# Fitting a nanobody to SecB

How can one binder satisfy a surface where acidic, basic and aromatic side chains lie close together? Covering nonpolar groups is generally favorable, but burying a charge without a partner is costly. A site on the protein-export chaperone SecB from Peptostreptococcus poses this problem.

Target sequence: MESNSILEFRDYKVKGVIFKINENYEGNSVDLDFRMRSRYRFLNDNMNEFLTELNVEIFSNAEEKNYPFTMNLVVEGFFKVNSNNENIINDMVTKNSISILFPYVRSLVSTYTSNSNVNTLILPPINVLKLVEEN

Starting nanobody (VHH): QVQLVESGGGLVQPRGSLRLSCAASGFTSSIKLMSWYRQAPGKEREMVSTIFIKSGSTNYSDSVKGRFTISRDNAKNTVYLHMNSLKPEDTAVYYCNAIGVDPYPWGQGTQVTVSS

Folding the sequences together gives this model.
């Protein structure tokens, strides 16, 4: 299966990063609190170019919940699909683009945490982290 | 502003039928495809069915093929999910999604419960 061979990852950008240490954190281990939401949009009518945006929230409300930090980041990838098959296009948009972008999310999280006087956080694989969206 | 509103969920007996509706509003001319997803407790949200607005092409997950049908009413900017031969495994919150030039937020979903 070579589904990724028909999907070009053209560029990405970090649209925003918020990182805030919880100065009042009382240093026991915590379970990862991670939420990610995706949004997609086509850039043209023939659906061959699109944007995937990932909005990631880690340890939201750290002061209230006694997490070591709060982080929010938004990354956006620019993709081109080399197929006219609508089902392939939908799979590239809703599945493959996320798989391609997630390593960049992982890299950003590890970079910010490693440089920020907290224990470095390396996110596990996306299939372990996929949480059920409640709303 | 663009939004999606799901309706039509409820409690139904096994082998029963139900029709879900998803109404799109706002600037709807940019929508290229609409999909139904579902999410059972403790599971990932999964695709159920997709319809492409211009071509009318449809796609279904293997778990619902032959039992569910997606259709649309372009005059009302509404898609439907006709669910037949319902099973307890179909119990979930069902969400509508749209992808187009403008992004659509997920709606609140509609609960479908198939009694065991």
């Amino acid at each position: 299966m070579e589904s990724n061979s028909i999907l070009e990852f053209r560029d990405y950008k970090v649209k925003g990063v918020i990182f805030k240490i919880n100065e009042n954190y009382e240093g026991n281990s915590v379970d990862l609190d991670f939420r990610m939401r995706s949004r997609y949009r086509f850039l043209n009518d023939n659906m061959n170019e699109f944007l995937t945006e990932l909005n990631v929230e880690i340890f939201s409300n750290a002061e209230e919940k006694n997490y070591p930090f709060t982080m929010n980041l938004v990354v956006e990838g620019f993709f081109k699909v080399n197929s006219n098959n609508e089902n392939i296009i939908n799979d590239m948009v809703t599945k493959n683009s996320i798989s391609i972008l997630f390593p960049y999310v992982r890299s950003l999280v590890s970079t910010y945490t490693s440089n920020s006087n907290v224990n470095t956080l390396i996110l596990p694989p996306i299939n372990v982290l996929k949480l059920v969206e409640e709303n | 502003q663009v939004q999606l509103v799901e309706s039509g969920g409820g409690l139904v007996q096994p082998r029963g039928s139900l029709r879900l509706s998803c109404a799109a509003s706002g600037f709807t001319s940019s929508i290229k495809l609409m999909s139904w997803y579902r999410q059972a407790p403790g599971k990932e949200r999964e695709m159920v069915s997709t319809i492409f607005i211009k071509s009318g092409s449809t796609n279904y997950s293997d778990s619902v093929k032959g039992r569910f049908t997606i259709s649309r009413d372009n005059a009302k900017n509404t898609v439907y999910l006709h669910m037949n031969s319902l099973k307890p495994e179909d119990t979930a919150v069902y969400y509508c999604n749209a992808i187009g030039v403008d992004p659509y937020p997920w709606g609140q979903g509609t609960q479908v419960t198939v009694s065991s």

Residues are numbered sequentially along each chain, and CDR1 to CDR3 are the nanobody's binding loops. All structures and outcomes here are computed, and none has been confirmed by experiment. Each variant is made from, and compared with, the best design so far.

## 1. I99F and P103L

What happens when CDR3 takes two larger nonpolar side chains, I99F and P103L?

Result: The pair is predicted to be severely damaging and is dropped. Originally, I99 rests against target Y40 and F42, and P103 against target R39 and R41. The variant cannot be placed reliably, and neither replacement can be blamed alone.

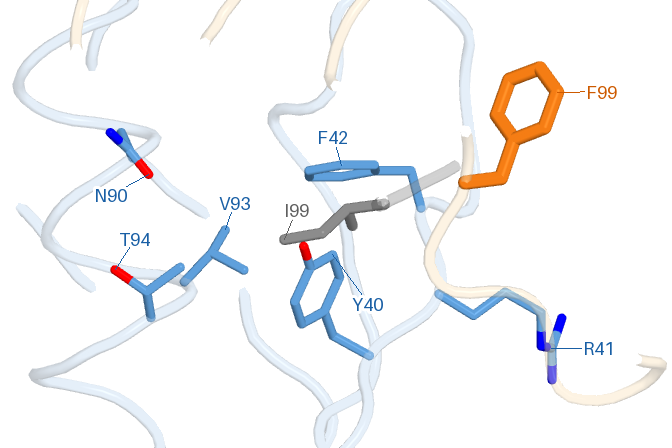
I99F is shown near target Y40 and F42, with the old side chain gray, the new one orange and target residues blue. Throughout, dashed lines are the polar contacts of just the one model drawn; the text goes by what most predictions agree on, which may be fewer bonds.

## 2. P103Y

How does tyrosine compare with proline at this CDR3 position?

Result: P103Y is predicted to be highly advantageous and is carried forward. Tyrosine keeps the contacts with target R39 and R41, adds target Y40 and E53, and hydrogen-bonds to target E76. Binder V101 also gains a backbone hydrogen bond to target R41. A broad ring with a polar tip probably suits these charged strands.

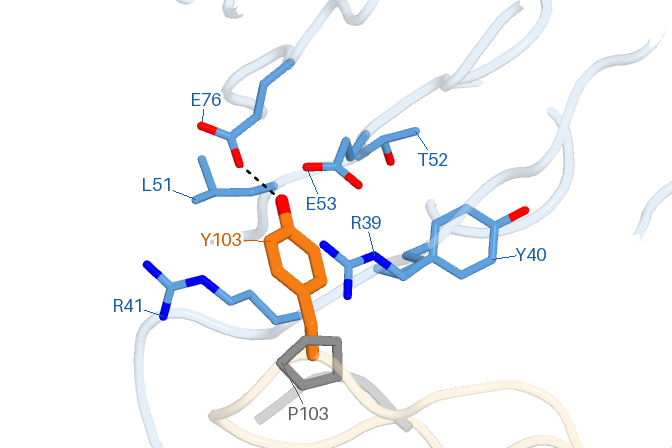
P103Y is shown with target R39, Y40, R41, E53 and E76.

## 3. Y103K

What does a positive charge do in the same place?

Result: Y103K is predicted to be very damaging, so tyrosine stays. Lysine forms salt bridges with target E53 and E76, but loses the packing on target R39 and Y40, and binder V101 loses its backbone hydrogen bond. Repulsion from nearby target K15 may add to the cost.

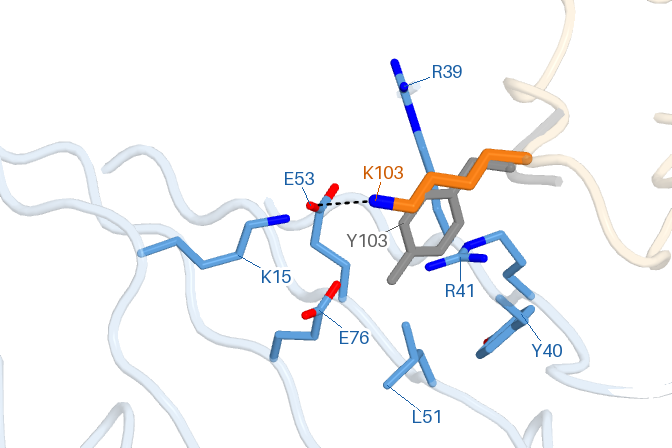
Y103K is shown with target K15, R41, E53 and E76.

## 4. Y103A

And if the ring is trimmed to a methyl group?

Result: Y103A is predicted to be damaging and is set aside. Of tyrosine's partners, alanine touches only target R41, and the backbone bond from binder V101 disappears again. Alanine seems too short to span the patch.

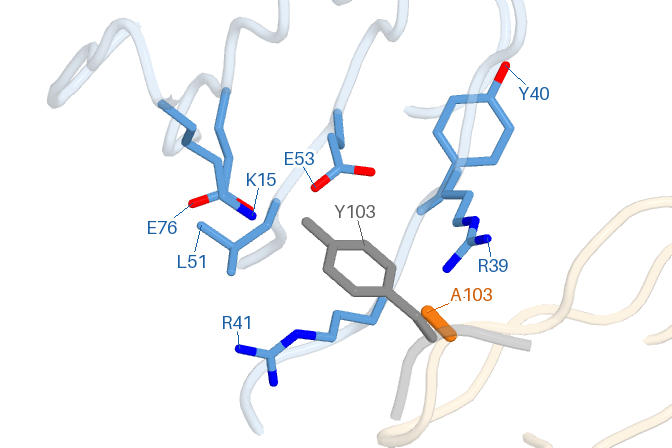
Y103A is shown with target R39, Y40 and R41.

## 5. F52L and G100N

What follows from combining F52L in CDR2 with G100N in CDR3?

Result: Predicted to be severely damaging, this variant is discarded. Beforehand, F52 lies against target E86 and N87, while G100 hydrogen-bonds to target F42, backbone to backbone. No dependable arrangement emerges afterward, so the contacts cannot separate the two effects.

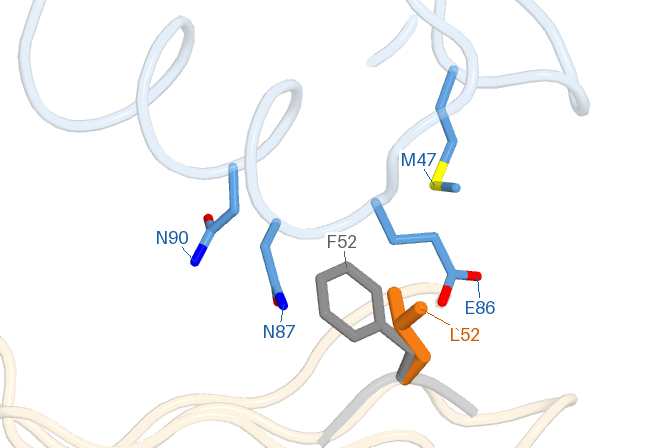
F52L is shown near target E86 and N87, with the variant laid onto the earlier design's pose.

## 6. G100W

How does the design respond when that glycine alone becomes tryptophan?

Result: G100W is predicted to be very damaging, and glycine remains. The variant's position on SecB is uncertain. Pairing with the backbone of target F42 may leave little room for a side chain, or require a loop shape that glycine adopts most easily.

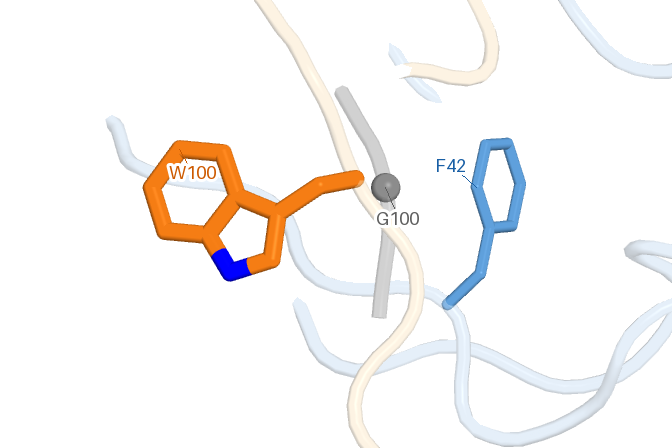
G100W is shown beside target F42.

## 7. V101L

What does one extra carbon do at the next CDR3 position?

Result: V101L is predicted to be advantageous and joins P103Y in the best design so far. Leucine retains valine's backbone hydrogen bond to target R41 and also touches target F42 and N44. Its longer reach likely covers surface that valine leaves open.

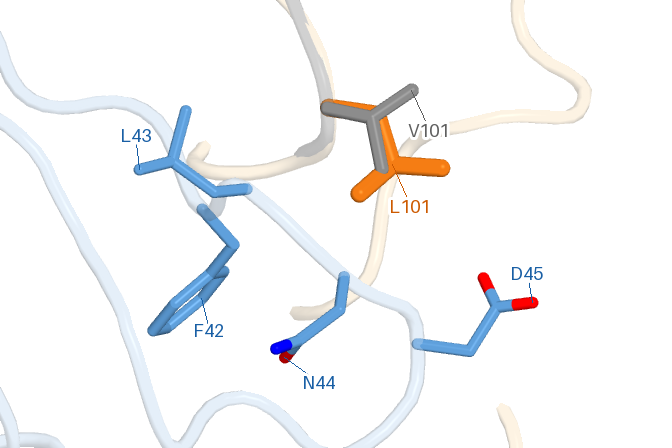
V101L is shown with target F42, L43 and N44.

## 8. K32V

What if a CDR1 lysine gives way to a short, branched valine?

Result: K32V is predicted to be severely damaging and is not kept. Valine preserves contact with target F42 and M47 but loses the salt bridge to target D45. Binder L101 also loses its backbone bond to target R41, although binder L33 and F52 gain contacts with target N90 and M47, respectively. The cost may reflect this wider rearrangement as well as the missing charge.

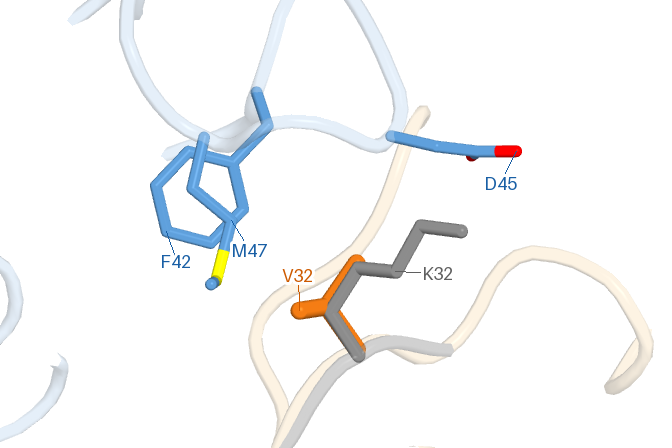
K32V is shown with target F42, D45 and M47.

## 9. S57N and P105D

How do S57N in CDR2 and P105D in CDR3 fare together?

Result: The combination is predicted to be advantageous, and both replacements are carried forward. N57 hydrogen-bonds to target E86, as serine does. P105 has no consistent partner, whereas D105 forms a salt bridge with target R39. That new charge pair is a plausible explanation, but neither replacement is tested alone.

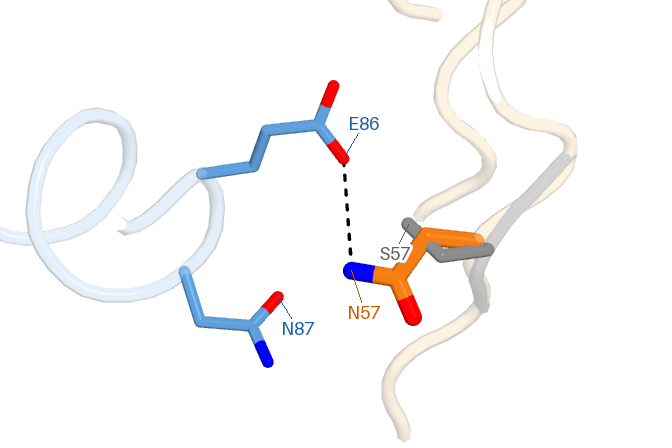
S57N is shown with target E86 and N87.

## 10. K32R

Does it matter which basic side chain occupies binder position 32?

Result: K32R is predicted to be tolerated, with essentially no change, so lysine stays. Arginine keeps the salt bridge with target D45 and the contact with target F42, but no longer touches target M47. Binder K54 gains its own bridge to target D45. These gains and losses may cancel.

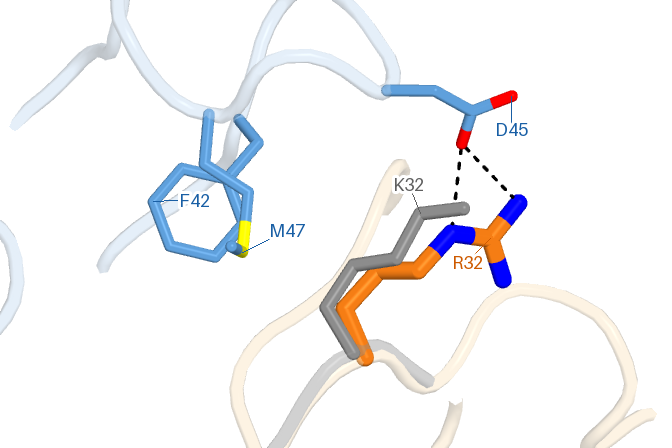
K32R is shown with target F42, D45 and M47.

## 11. I99P

What is the effect of proline at position 99 in CDR3?

Result: The prediction for I99P is strongly damaging, and isoleucine is retained. Proline still meets target Y40 and F42, and binder Y104 even gains packing and a backbone hydrogen bond with target R39. The contacts do not explain the loss. Proline's restricted backbone may strain the loop.

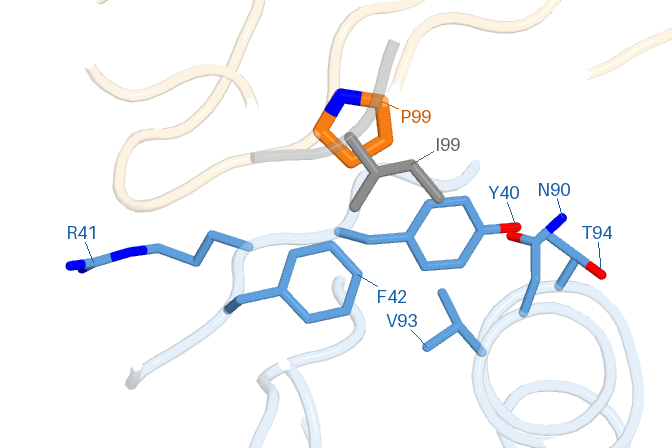
I99P is shown with target Y40, R41 and F42.

## 12. N59T

What happens when a CDR2 asparagine becomes threonine?

Result: N59T is predicted to be tolerated but neutral, and is not adopted. Asparagine sits against target N87, which threonine only grazes. That contact appears to contribute little.

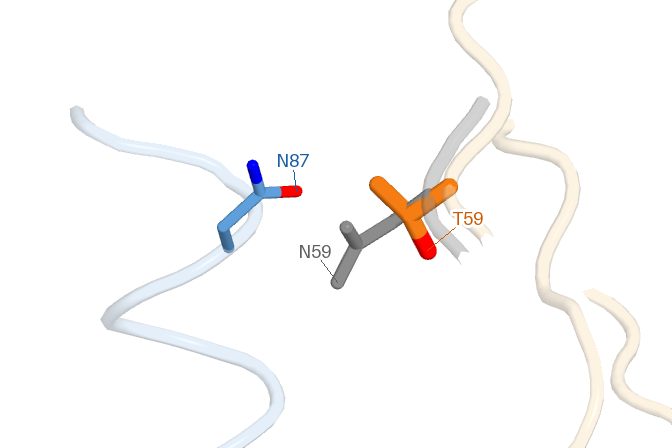
N59T is shown beside target N87.

## 13. Y103D

How does a negative charge fare at binder position 103?

Result: Tyrosine stays, because Y103D is predicted to be damaging. Aspartate forms salt bridges with target R39 and R41, but gives up contact with target Y40 and E53 and the hydrogen bond to target E76. Charge pairing apparently cannot replace the ring's broad coverage.

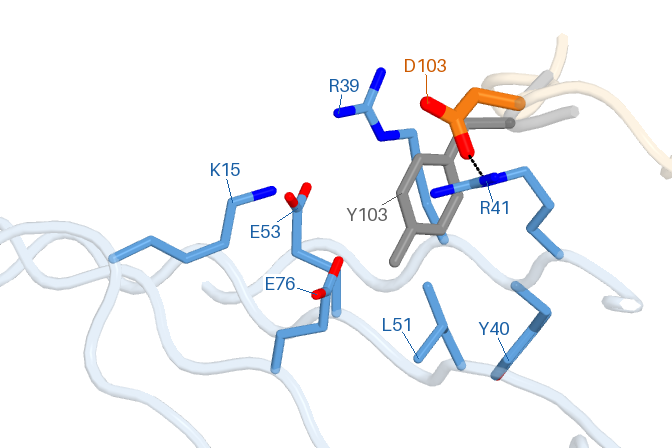
Y103D is shown with target R39, R41, E53 and E76.

## 14. F52L and G100F

What if F52L in CDR2 is paired with G100F in CDR3?

Result: This variant is predicted to be highly damaging and is dropped. It has no trustworthy placement, so the fate of the F52 contact with target E86 and the G100 bond to target F42 is unknown. Every variant lacking this glycine fares badly, while the separate effect of F52L remains unresolved.

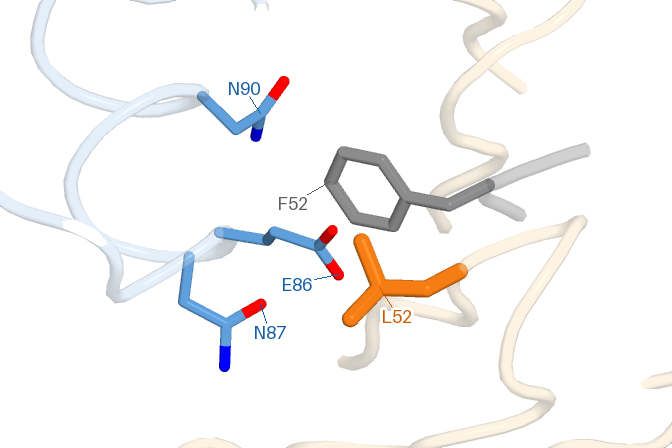
F52L is shown with target E86, N87 and N90.

## 15. K32L and L33N

What comes of the neighboring CDR1 replacements K32L and L33N?

Result: Together they are predicted to be tolerated, with no clear change, and are not adopted. L32 touches target F42 and M47 without lysine's salt bridge. Where L33 rests on target F42, N33 only brushes it and target N90. Elsewhere, binder F52 gains contact with target N87 and N90, and binder N59 hydrogen-bonds to target N87. These additions may compensate, and the salt bridge seems dispensable in this setting.

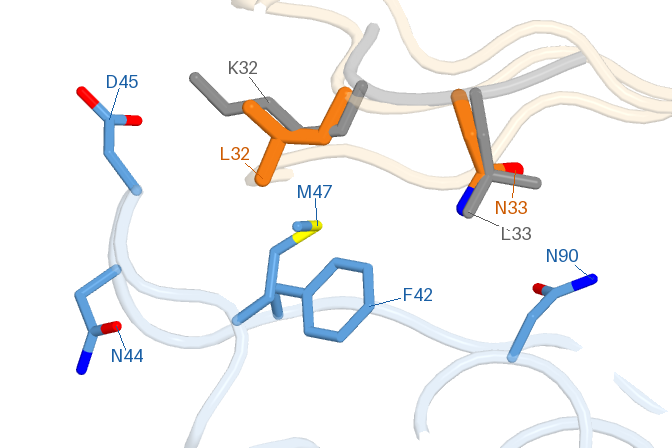
K32L and L33N are shown with target F42, D45, M47 and N90.

## The design and its lessons

The overall best is variant 9, carrying S57N, V101L, P103Y and P105D. Together these replacements are predicted to be highly advantageous over the start, and the interface is modelled with confidence.

Final sequence: QVQLVESGGGLVQPRGSLRLSCAASGFTSSIKLMSWYRQAPGKEREMVSTIFIKSGNTNYSDSVKGRFTISRDNAKNTVYLHMNSLKPEDTAVYYCNAIGLDYYDWGQGTQVTVSS

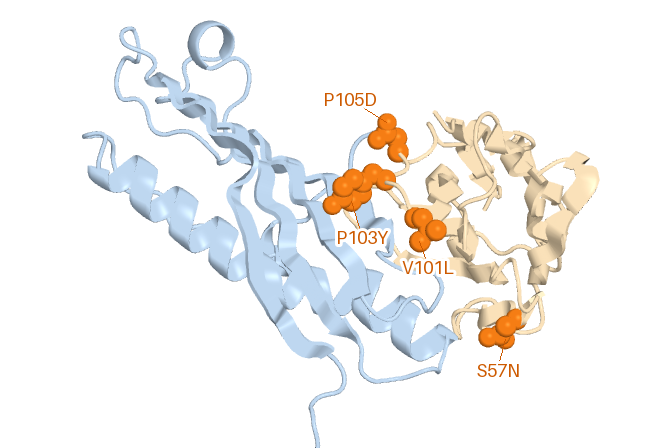
The whole final complex is shown with the target pale blue, the binder pale orange and side chains that differ from the start as orange spheres.

The predictions favor a CDR3 that follows the target strand from R39 to F42. On the binder, that means isoleucine at 99 against the target's aromatic rings, glycine at 100 for backbone pairing, leucine at 101 for reach, and tyrosine at 103 for broad packing plus a hydrogen bond. Aspartate at 105, facing target R39, is favored together with asparagine at 57, facing target E86.

Around this core, binder position 32 accepts lysine or arginine near target F42 and D45, or leucine when accompanied by L33N. Binder position 59 takes either asparagine or threonine.

The predictions argue against replacing binder G100 with a bulky residue, or placing proline at 99 or valine at 32. They also disfavor trading the ring of binder Y103 for a small or charged side chain, even one that makes new salt bridges.